# Editing a minibinder against serine acetyltransferase

The target was serine acetyltransferase from Microbacterium: MRIMERAMTTPGIRRRLRDARRGLDDDARFLSELAGGQVARSPSLLQGLAHPSLRAGWLFRVASGGGAMGRVARNLLLSWHGCDVSPGARFLGALHLPHPHGVTIGIGVVIGDRVTIYQGVTLGANQAGRYPVIAEHVRIFPQSIVAGAVRVGAGATIGAQSFVSRDVPARAVTHRRAQPQNAVQPDNAVQPQNAVQPHEENR

The starting binder had 77 residues: MRRFDPDDVAAFARSGRNPSADDLEDLRELGELLREMLRERGLPSPDRDAASPKLMFFVAAQDPALFAAFIEFLRER

In silico complex, binder last:
């Protein structure tokens, strides 16, 4: 059994790239299913890196592994996509990034198979051991924030511009409407870009 | 002979390393063992539709008491 040997040793560059390539292949198969065959199910590496959604998914995986190679991938992810990922994010299967721009994935976040993440989404860990766990087939619509030790159940849909800080049941649909009050109520600072979304969503 | 060394499992949970294909198979098996433990102890477990076995490992890892119980369960095996 090799799970703990891998955790206690740094895998070589070849193994890391092979694992990231498997992730790209998973993403391509999922994207092909969603796009009705516009994307090859088994692209070459060059074809994958030419496709923005597949390239971003590959970069997310390389960057999440850390080290020098991870730092380079993180810089490319930031430069080309405006996306970011902390080392230690974990991808358990296919990832769908319809608009691979502005996505931020925090330390320790776990993303299940066949998850869709739209542009501007933040999956934010806030302490060691306090990270979102996103189950299979979840869809997270644009500009939403999932923060802390939140479990998003399989097949759930997070509506656009949601702030999610509590568990979401499987197959639940959150409403996209945020509470505009309490976003920022400092005595002397009214800054629209600094507004904080309400923490609770309607059930 | 133990299938999984409990200390290695705990270290993996702390490592933050992105799972390889081989790691995903191990995580699936560990998730099934976790479900077995919950059943044996009469504790509720998520439906498979709500969380796959691979995901259950990480859910347990966020709960210190549950994870400690799971590590002890692995030692007894």
């Amino acid at each position: 059994m090799r799970i703990m040997e891998r955790a206690m040793t740094t895998p070589g560059i070849r193994r890391r790239l092979r694992d990231a390539r498997r992730g790209l292949d998973d993403d391509a198969r999922f994207l092909s299913e969603l796009a009705g065959g516009q994307v090859a199910r088994s692209p070459s590496l060059l074809q994958g890196l030419a496709h923005p959604s597949l390239r971003a998914g590959w970069l997310f995986r390389v960057a999440s592994g850390g080290g020098a190679m991870g730092r380079v991938a993180r810089n490319l992810l930031l430069s080309w996509h405006g996306c970011d990922v902390s080392p230690g994010a974990r991808f358990l299967g296919a990832l769908h990034l319809p608009h691979p721009h502005g996505v931020t994935i925090g330390i320790g976040v776990v993303i299940g198979d066949r998850v869709t993440i739209y542009q501007g989404v933040t999956l934010g860990a806030n302490q060691a051991g306090r990270y979102p766990v996103i189950a299979e087939h979840v869809r997270i619509f644009p500009q939403s924030i999932v923060a802390g030790a939140v479990r998003v159940g399989a097949g759930a849909t997070i509506g656009a511009q949601s702030f999610v800080s509590r568990d979401v049941p499987a197959r639940a649909v959150t409403h996209r409407r945020a509470q505009p009050q309490n976003a920022v109520q400092p005595d002397n600072a009214v800054q629209p870009q600094n507004a904080v979304q309400p923490h609770e969503e309607n059930r | 002979m133990r299938r999984f060394d409990p200390d290695d499992v705990a270290a993996f949970a702390r490592s933050g390393r992105n799972p390889s294909a081989d790691d995903l198979e191990d995580l699936r098996e560990l998730g099934e063992l976790l479900r077995e433990m919950l059943r044996e102890r009469g504790l509720p477990s998520p439906d498979r539709d709500a969380a796959s076995p691979k995901l259950m490992f990480f859910v347990a890892a966020q709960d210190p008491a549950l994870f400690a119980a799971f590590i002890e369960f692995l030692r007894e095996r």

The binder's first two helices lay against the target's N-terminal region, around I3, M4 and R6. Its third helix and the preceding loop covered a largely nonpolar patch formed by target L92, V110, Y131, V133 and A135, bordered by R90, E136 and R151.

All structures and binding calls here came from prediction, not measurement. Each trial made one or more swaps in the working design, the best one so far.

## Trial 1: N18Q

N18Q, in the loop after the binder's first helix, was predicted to be harmless but no gain, and was not kept. Both amides hydrogen-bonded to the backbone of target F91. The longer glutamine also rested against F91, while contacts elsewhere were both gained and lost.

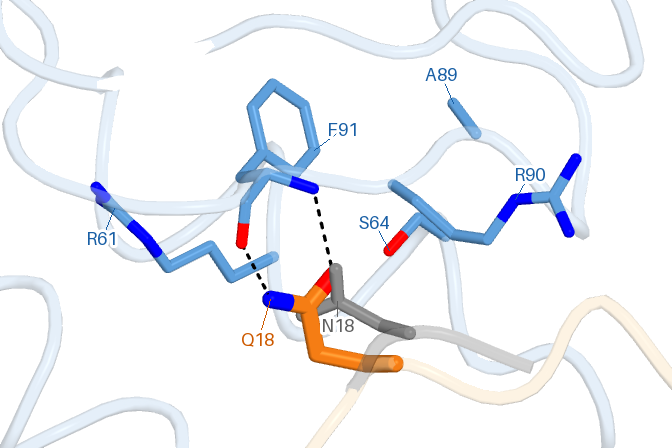
N18Q, with the old side chain gray, the new one orange, and target residues including R90 and F91 blue. The close-ups each come from a single predicted structure, whose polar contacts are dashed; the discussion ignores those that don't recur across predictions.

## Trial 2: R3Y, G16M, R17W and Q62L

The loop swaps R3Y, G16M and R17W, with Q62L in helix 3, were far inferior by the score. Binder R17 and Q62 had hydrogen-bonded to the backbones of target R6 and Y131, while binder R3 and G16 had made little contact. Leucine's side chain cannot form such a bond, but the variant could not be placed reliably, leaving the cause open.

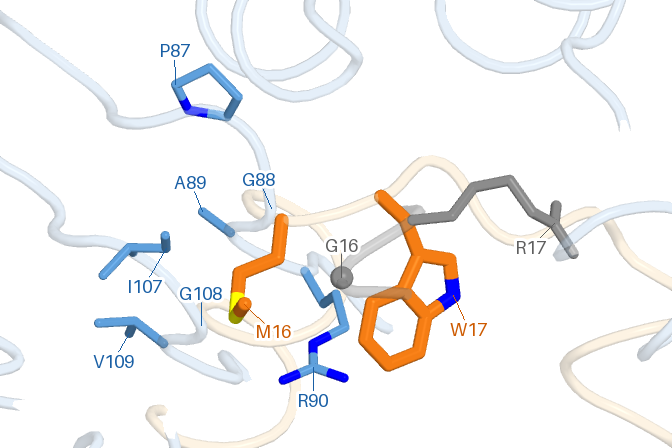
R17W and G16M overlaid on the earlier pose, near target G88, A89 and R90.

## Trial 3: D49N

D49N, in the loop before helix 3, left the score about level and was set aside. Both side chains only grazed the target near A154, suggesting that this charge mattered little.

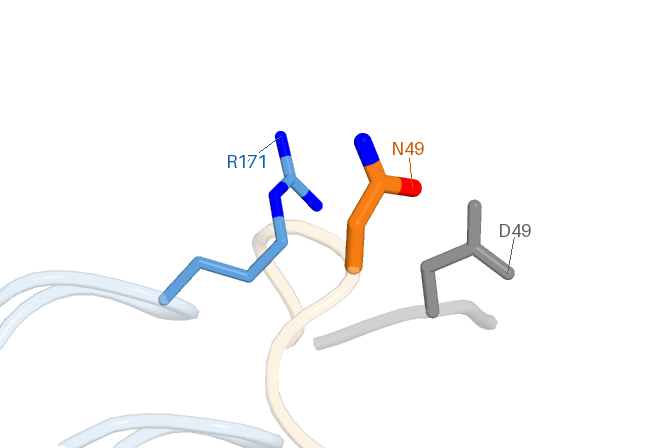
D49N beside target R171.

## Trial 4: F4S, R17E, D49E and A51R

Together, the loop swaps F4S, R17E, D49E and A51R were predicted to be very harmful. Of the original residues, only R17 had made substantial contact, with target R6 and A7. No dependable binding arrangement emerged, and no single swap could be blamed.

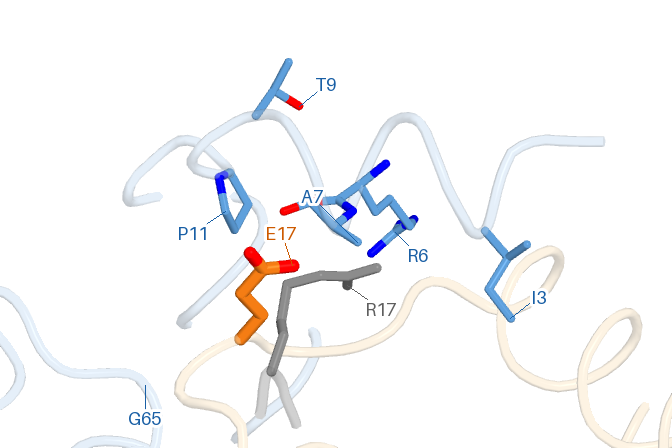
R17E overlaid on the earlier pose, near target R6, A7 and P11.

## Trial 5: D26M

D26M, in helix 2, made no clear difference to the score and was dropped. Aspartate had leaned on target I3, whereas methionine only brushed target R6. Binder F12 also lost its contacts with target I3 and A7, so packing here seemed fairly forgiving.

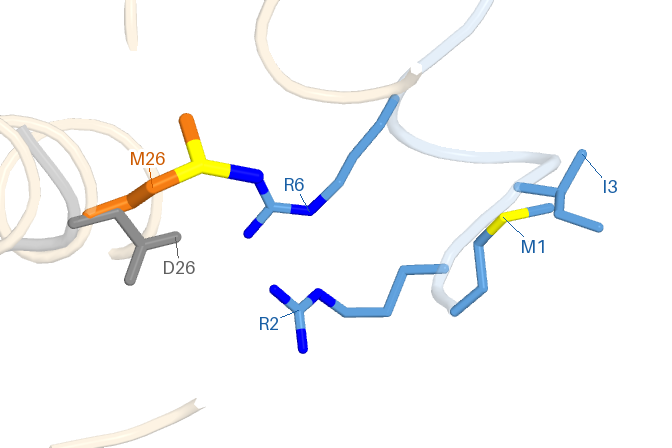
D26M near target I3 and R6.

## Trial 6: Q62N

Q62N, in helix 3, was superior by the score and entered the working design. Asparagine, one carbon shorter, kept both the packing against target Y131 and the hydrogen bond to its backbone. Elsewhere, binder A11 and D22 gained contacts with the target's N-terminal helix while binder F12 and R17 lost some. These exchanges did not clearly explain the gain.

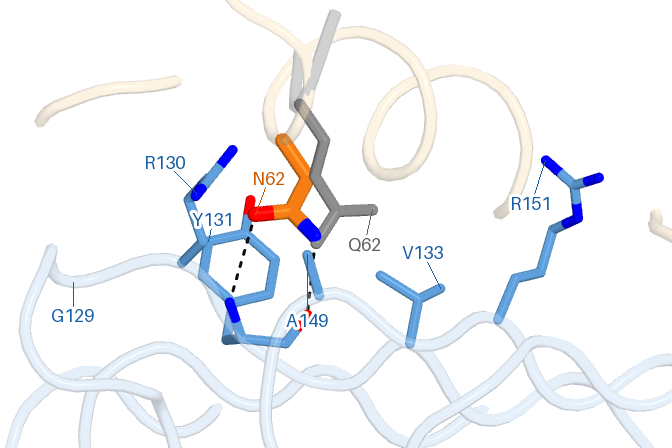
Q62N beside target R130, Y131 and V133.

## Trial 7: D23N

D23N, in helix 2, was predicted to be harmful. By now the aspartate only skimmed target I3 and R15, and asparagine held no lasting contact. Losing a negative charge near the target's arginines may have removed a longer-range attraction.

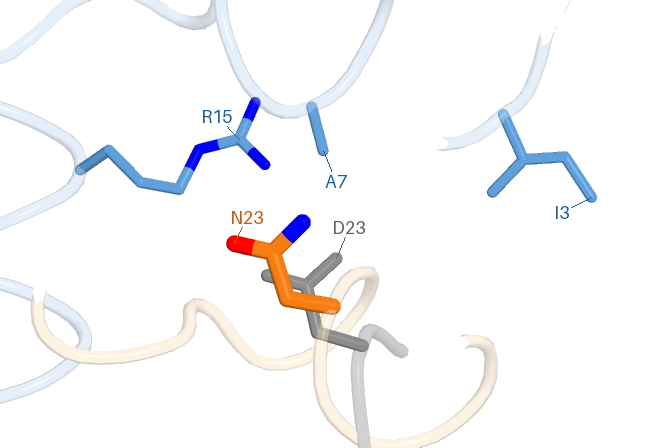
D23N near target I3, A7 and R15.

## Trial 8: L55T

L55T, in helix 3, was predicted to be helpful and was carried forward. Leucine had packed against target V133 and A135. Threonine kept the A135 contact and added a hydrogen bond to target E136, its methyl and hydroxyl plausibly suiting this boundary between nonpolar and charged surface. Binder D23 and D26 also gained salt bridges to target R6.

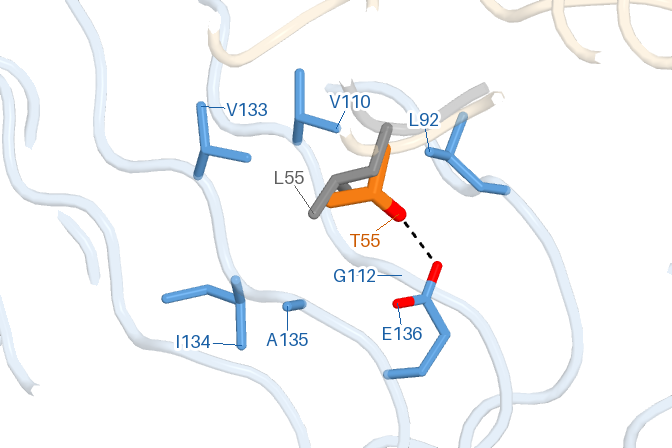
L55T among target V133, A135 and E136.

## Trial 9: F58Y

The helix 3 swap F58Y came out roughly even and was not adopted. Either ring sat against target R90, L92 and V110, and the added hydroxyl found no new partner.

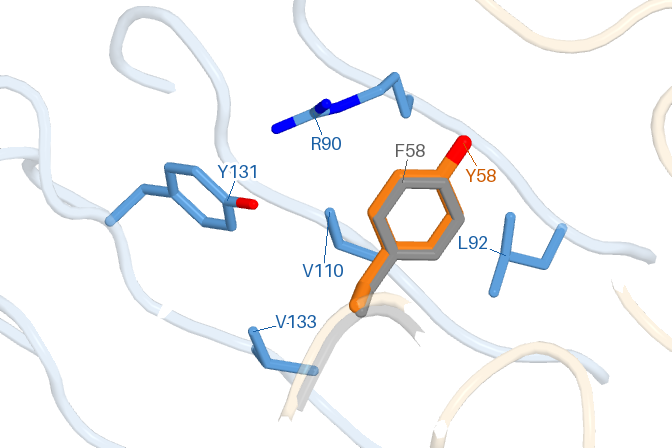
F58Y against target R90, L92 and V110.

## Trial 10: D22E, A50P, T55E and F58Y

Combining D22E in helix 2, A50P in the following loop, and T55E and F58Y in helix 3 gave a design inferior by the score. Positions 22 and 50 lost faint contacts, while Y58 preserved the ring's packing. Binder E55 brought its negative charge close to target E136, which lost its hydrogen bonds to binder S52. Repulsion was a plausible cause, though this trial did not isolate it.

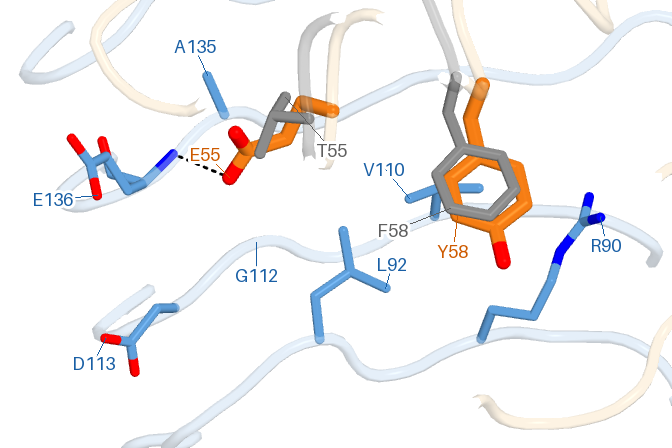
T55E and F58Y with target L92, V110, A135 and E136.

## Trial 11: N18Q

On the updated working design, N18Q was again predicted to be harmless, and again left out. The loop's hydrogen bond to the backbone of target F91 survived, and extra packing on that residue brought no evident benefit.

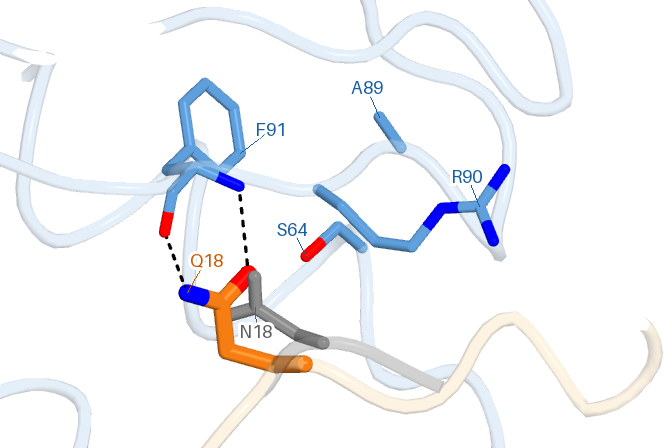
N18Q beside target S64, R90 and F91.

## Trial 12: T55E

T55E alone was inferior by the score. Glutamate touched target G112, A135 and E136 and hydrogen-bonded to the E136 backbone, but it put two carboxylates close together. Binder S52 again lost its hold on target E136. This supported the inference that like charges can outweigh added packing.

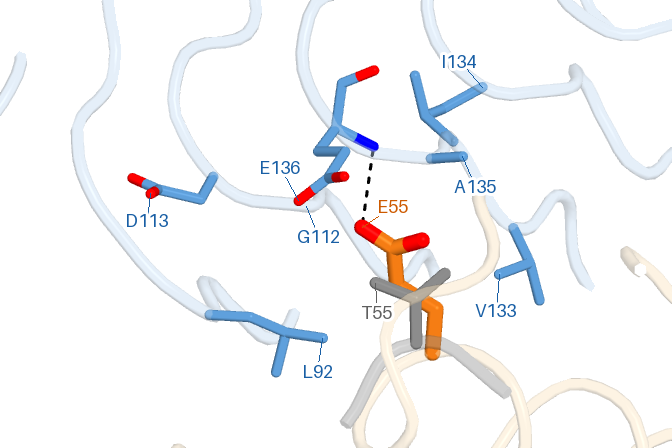
T55E near target G112, A135 and E136.

## Trial 13: N62K

N62K, in helix 3, was predicted to be harmful. Lysine lay against target V133, giving up asparagine's packing and backbone hydrogen bond at target Y131. The binder's salt bridges to target R6 also disappeared. A long, charged side chain apparently fitted this spot less well than either amide.

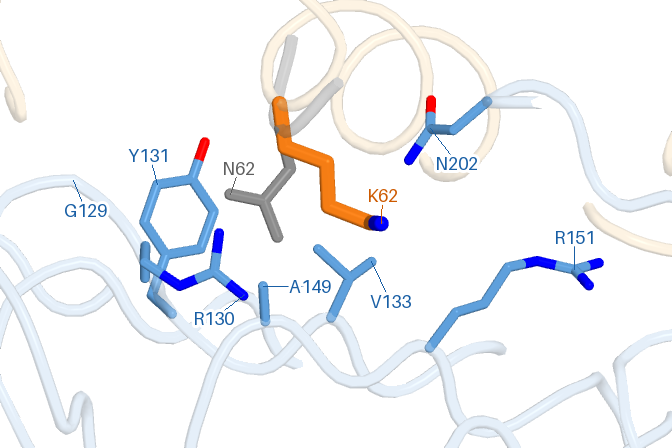
N62K with target Y131, V133 and R151.

## Trial 14: A11W, A13E, D23Q and L30W

With A11W and A13E in helix 1 and D23Q and L30W in helix 2, the design was far inferior by the score. The binder shifted on the target, and neither tryptophan found a stable contact where the smaller residues had made light ones. Position 13 kept its backbone hydrogen bond to target R90, but position 23 lost its salt bridge to target R6. Added bulk, altered charge or both could have been responsible.

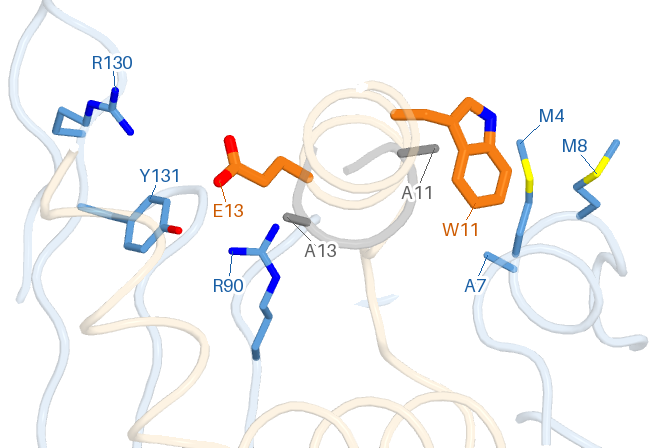
A11W and A13E near target M4, M8 and R90.

## Trial 15: K54A

K54A, in helix 3, was predicted to be harmless, and the working design stayed unchanged. Alanine gave up most of lysine's packing against target L92. Binder D23 and D26 also lost their salt bridges to target R6, suggesting that those were dispensable and that N62K had suffered more from leaving target Y131.

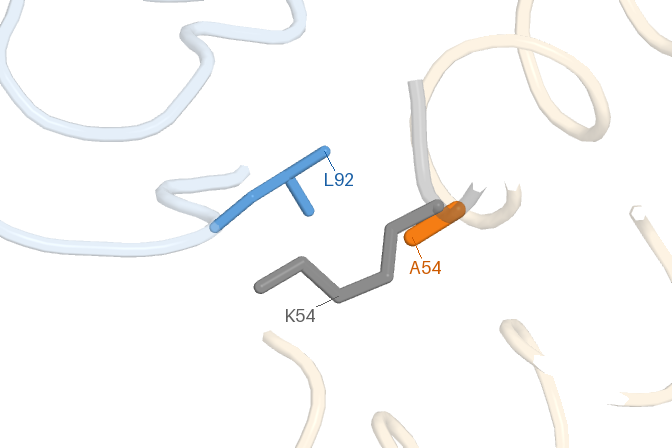
K54A beside target L92.

## Trial 16: P64D

P64D, in helix 4, scored about the same and was not retained. A salt bridge to target R130 replaced proline's packing on that residue. Surface ion pairs often yield little because both charges must shed water, which may have applied here.

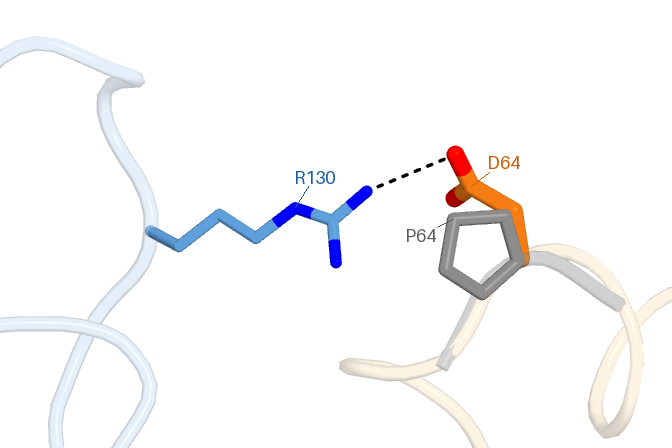
P64D beside target R130.

## Trial 17: R17E, N18Q, D26K and A51Y

The loop swaps R17E, N18Q and A51Y, with D26K in helix 2, were superior by the score, and all were kept. Binder R17 had bonded to the backbone of target R6 while sitting near its positive charge; E17 instead rested on target P11. Binder Q18 held target F91 as in earlier trials, and K26 gave up aspartate's contacts with target I3 and R6.

Where alanine had hardly reached the target, binder Y51 spread over target A135, R151 and G153, and neighboring binder A50 regained a backbone hydrogen bond to target A154. New packing and relief of repulsion were both plausible contributors, but no swap could be credited alone.

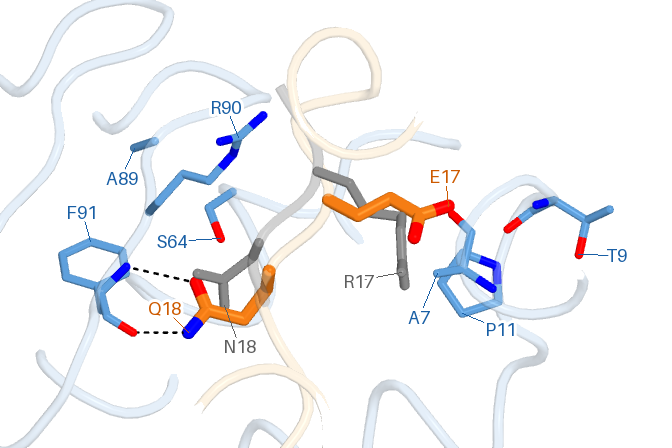
R17E and N18Q near target P11, R90 and F91.

## The final design

The best design overall came from trial 17: MRRFDPDDVAAFARSGEQPSADDLEKLRELGELLREMLRERGLPSPDRDAYSPKTMFFVAANDPALFAAFIEFLRER

It carried R17E, N18Q, D26K, A51Y, L55T and Q62N. It was far superior to the start by the score, and its interface was predicted with confidence.

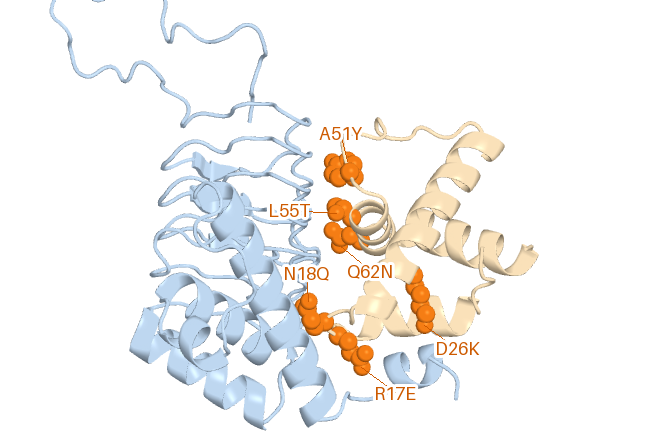
The final complex, with the target pale blue, the binder pale orange, and side chains that differ from the start as orange spheres.

## What this target wants from a binder

The predictions favor an interface built on binder helix 3. Position 58 suits an aromatic ring, phenylalanine or tyrosine, against target R90, L92 and V110. Position 55 does best with threonine beside target A135 and E136, and position 62 with a short amide reaching the backbone of target Y131.

The binder's loops add an amide at 18 for the backbone of target F91 and a serine at 52 for target E136. Tyrosine at 51 and glutamate at 17 are favored as part of a combination. In helix 2, the predictions favor keeping D23, which finally paired with target R15.

They disfavor a negative charge at binder position 55, lysine at 62 and a neutral amide at 23. The combinations that put tryptophans in or between the first two helices also fared badly. Extra contacts alone are no guarantee of stronger predicted binding, especially when they bring like charges together.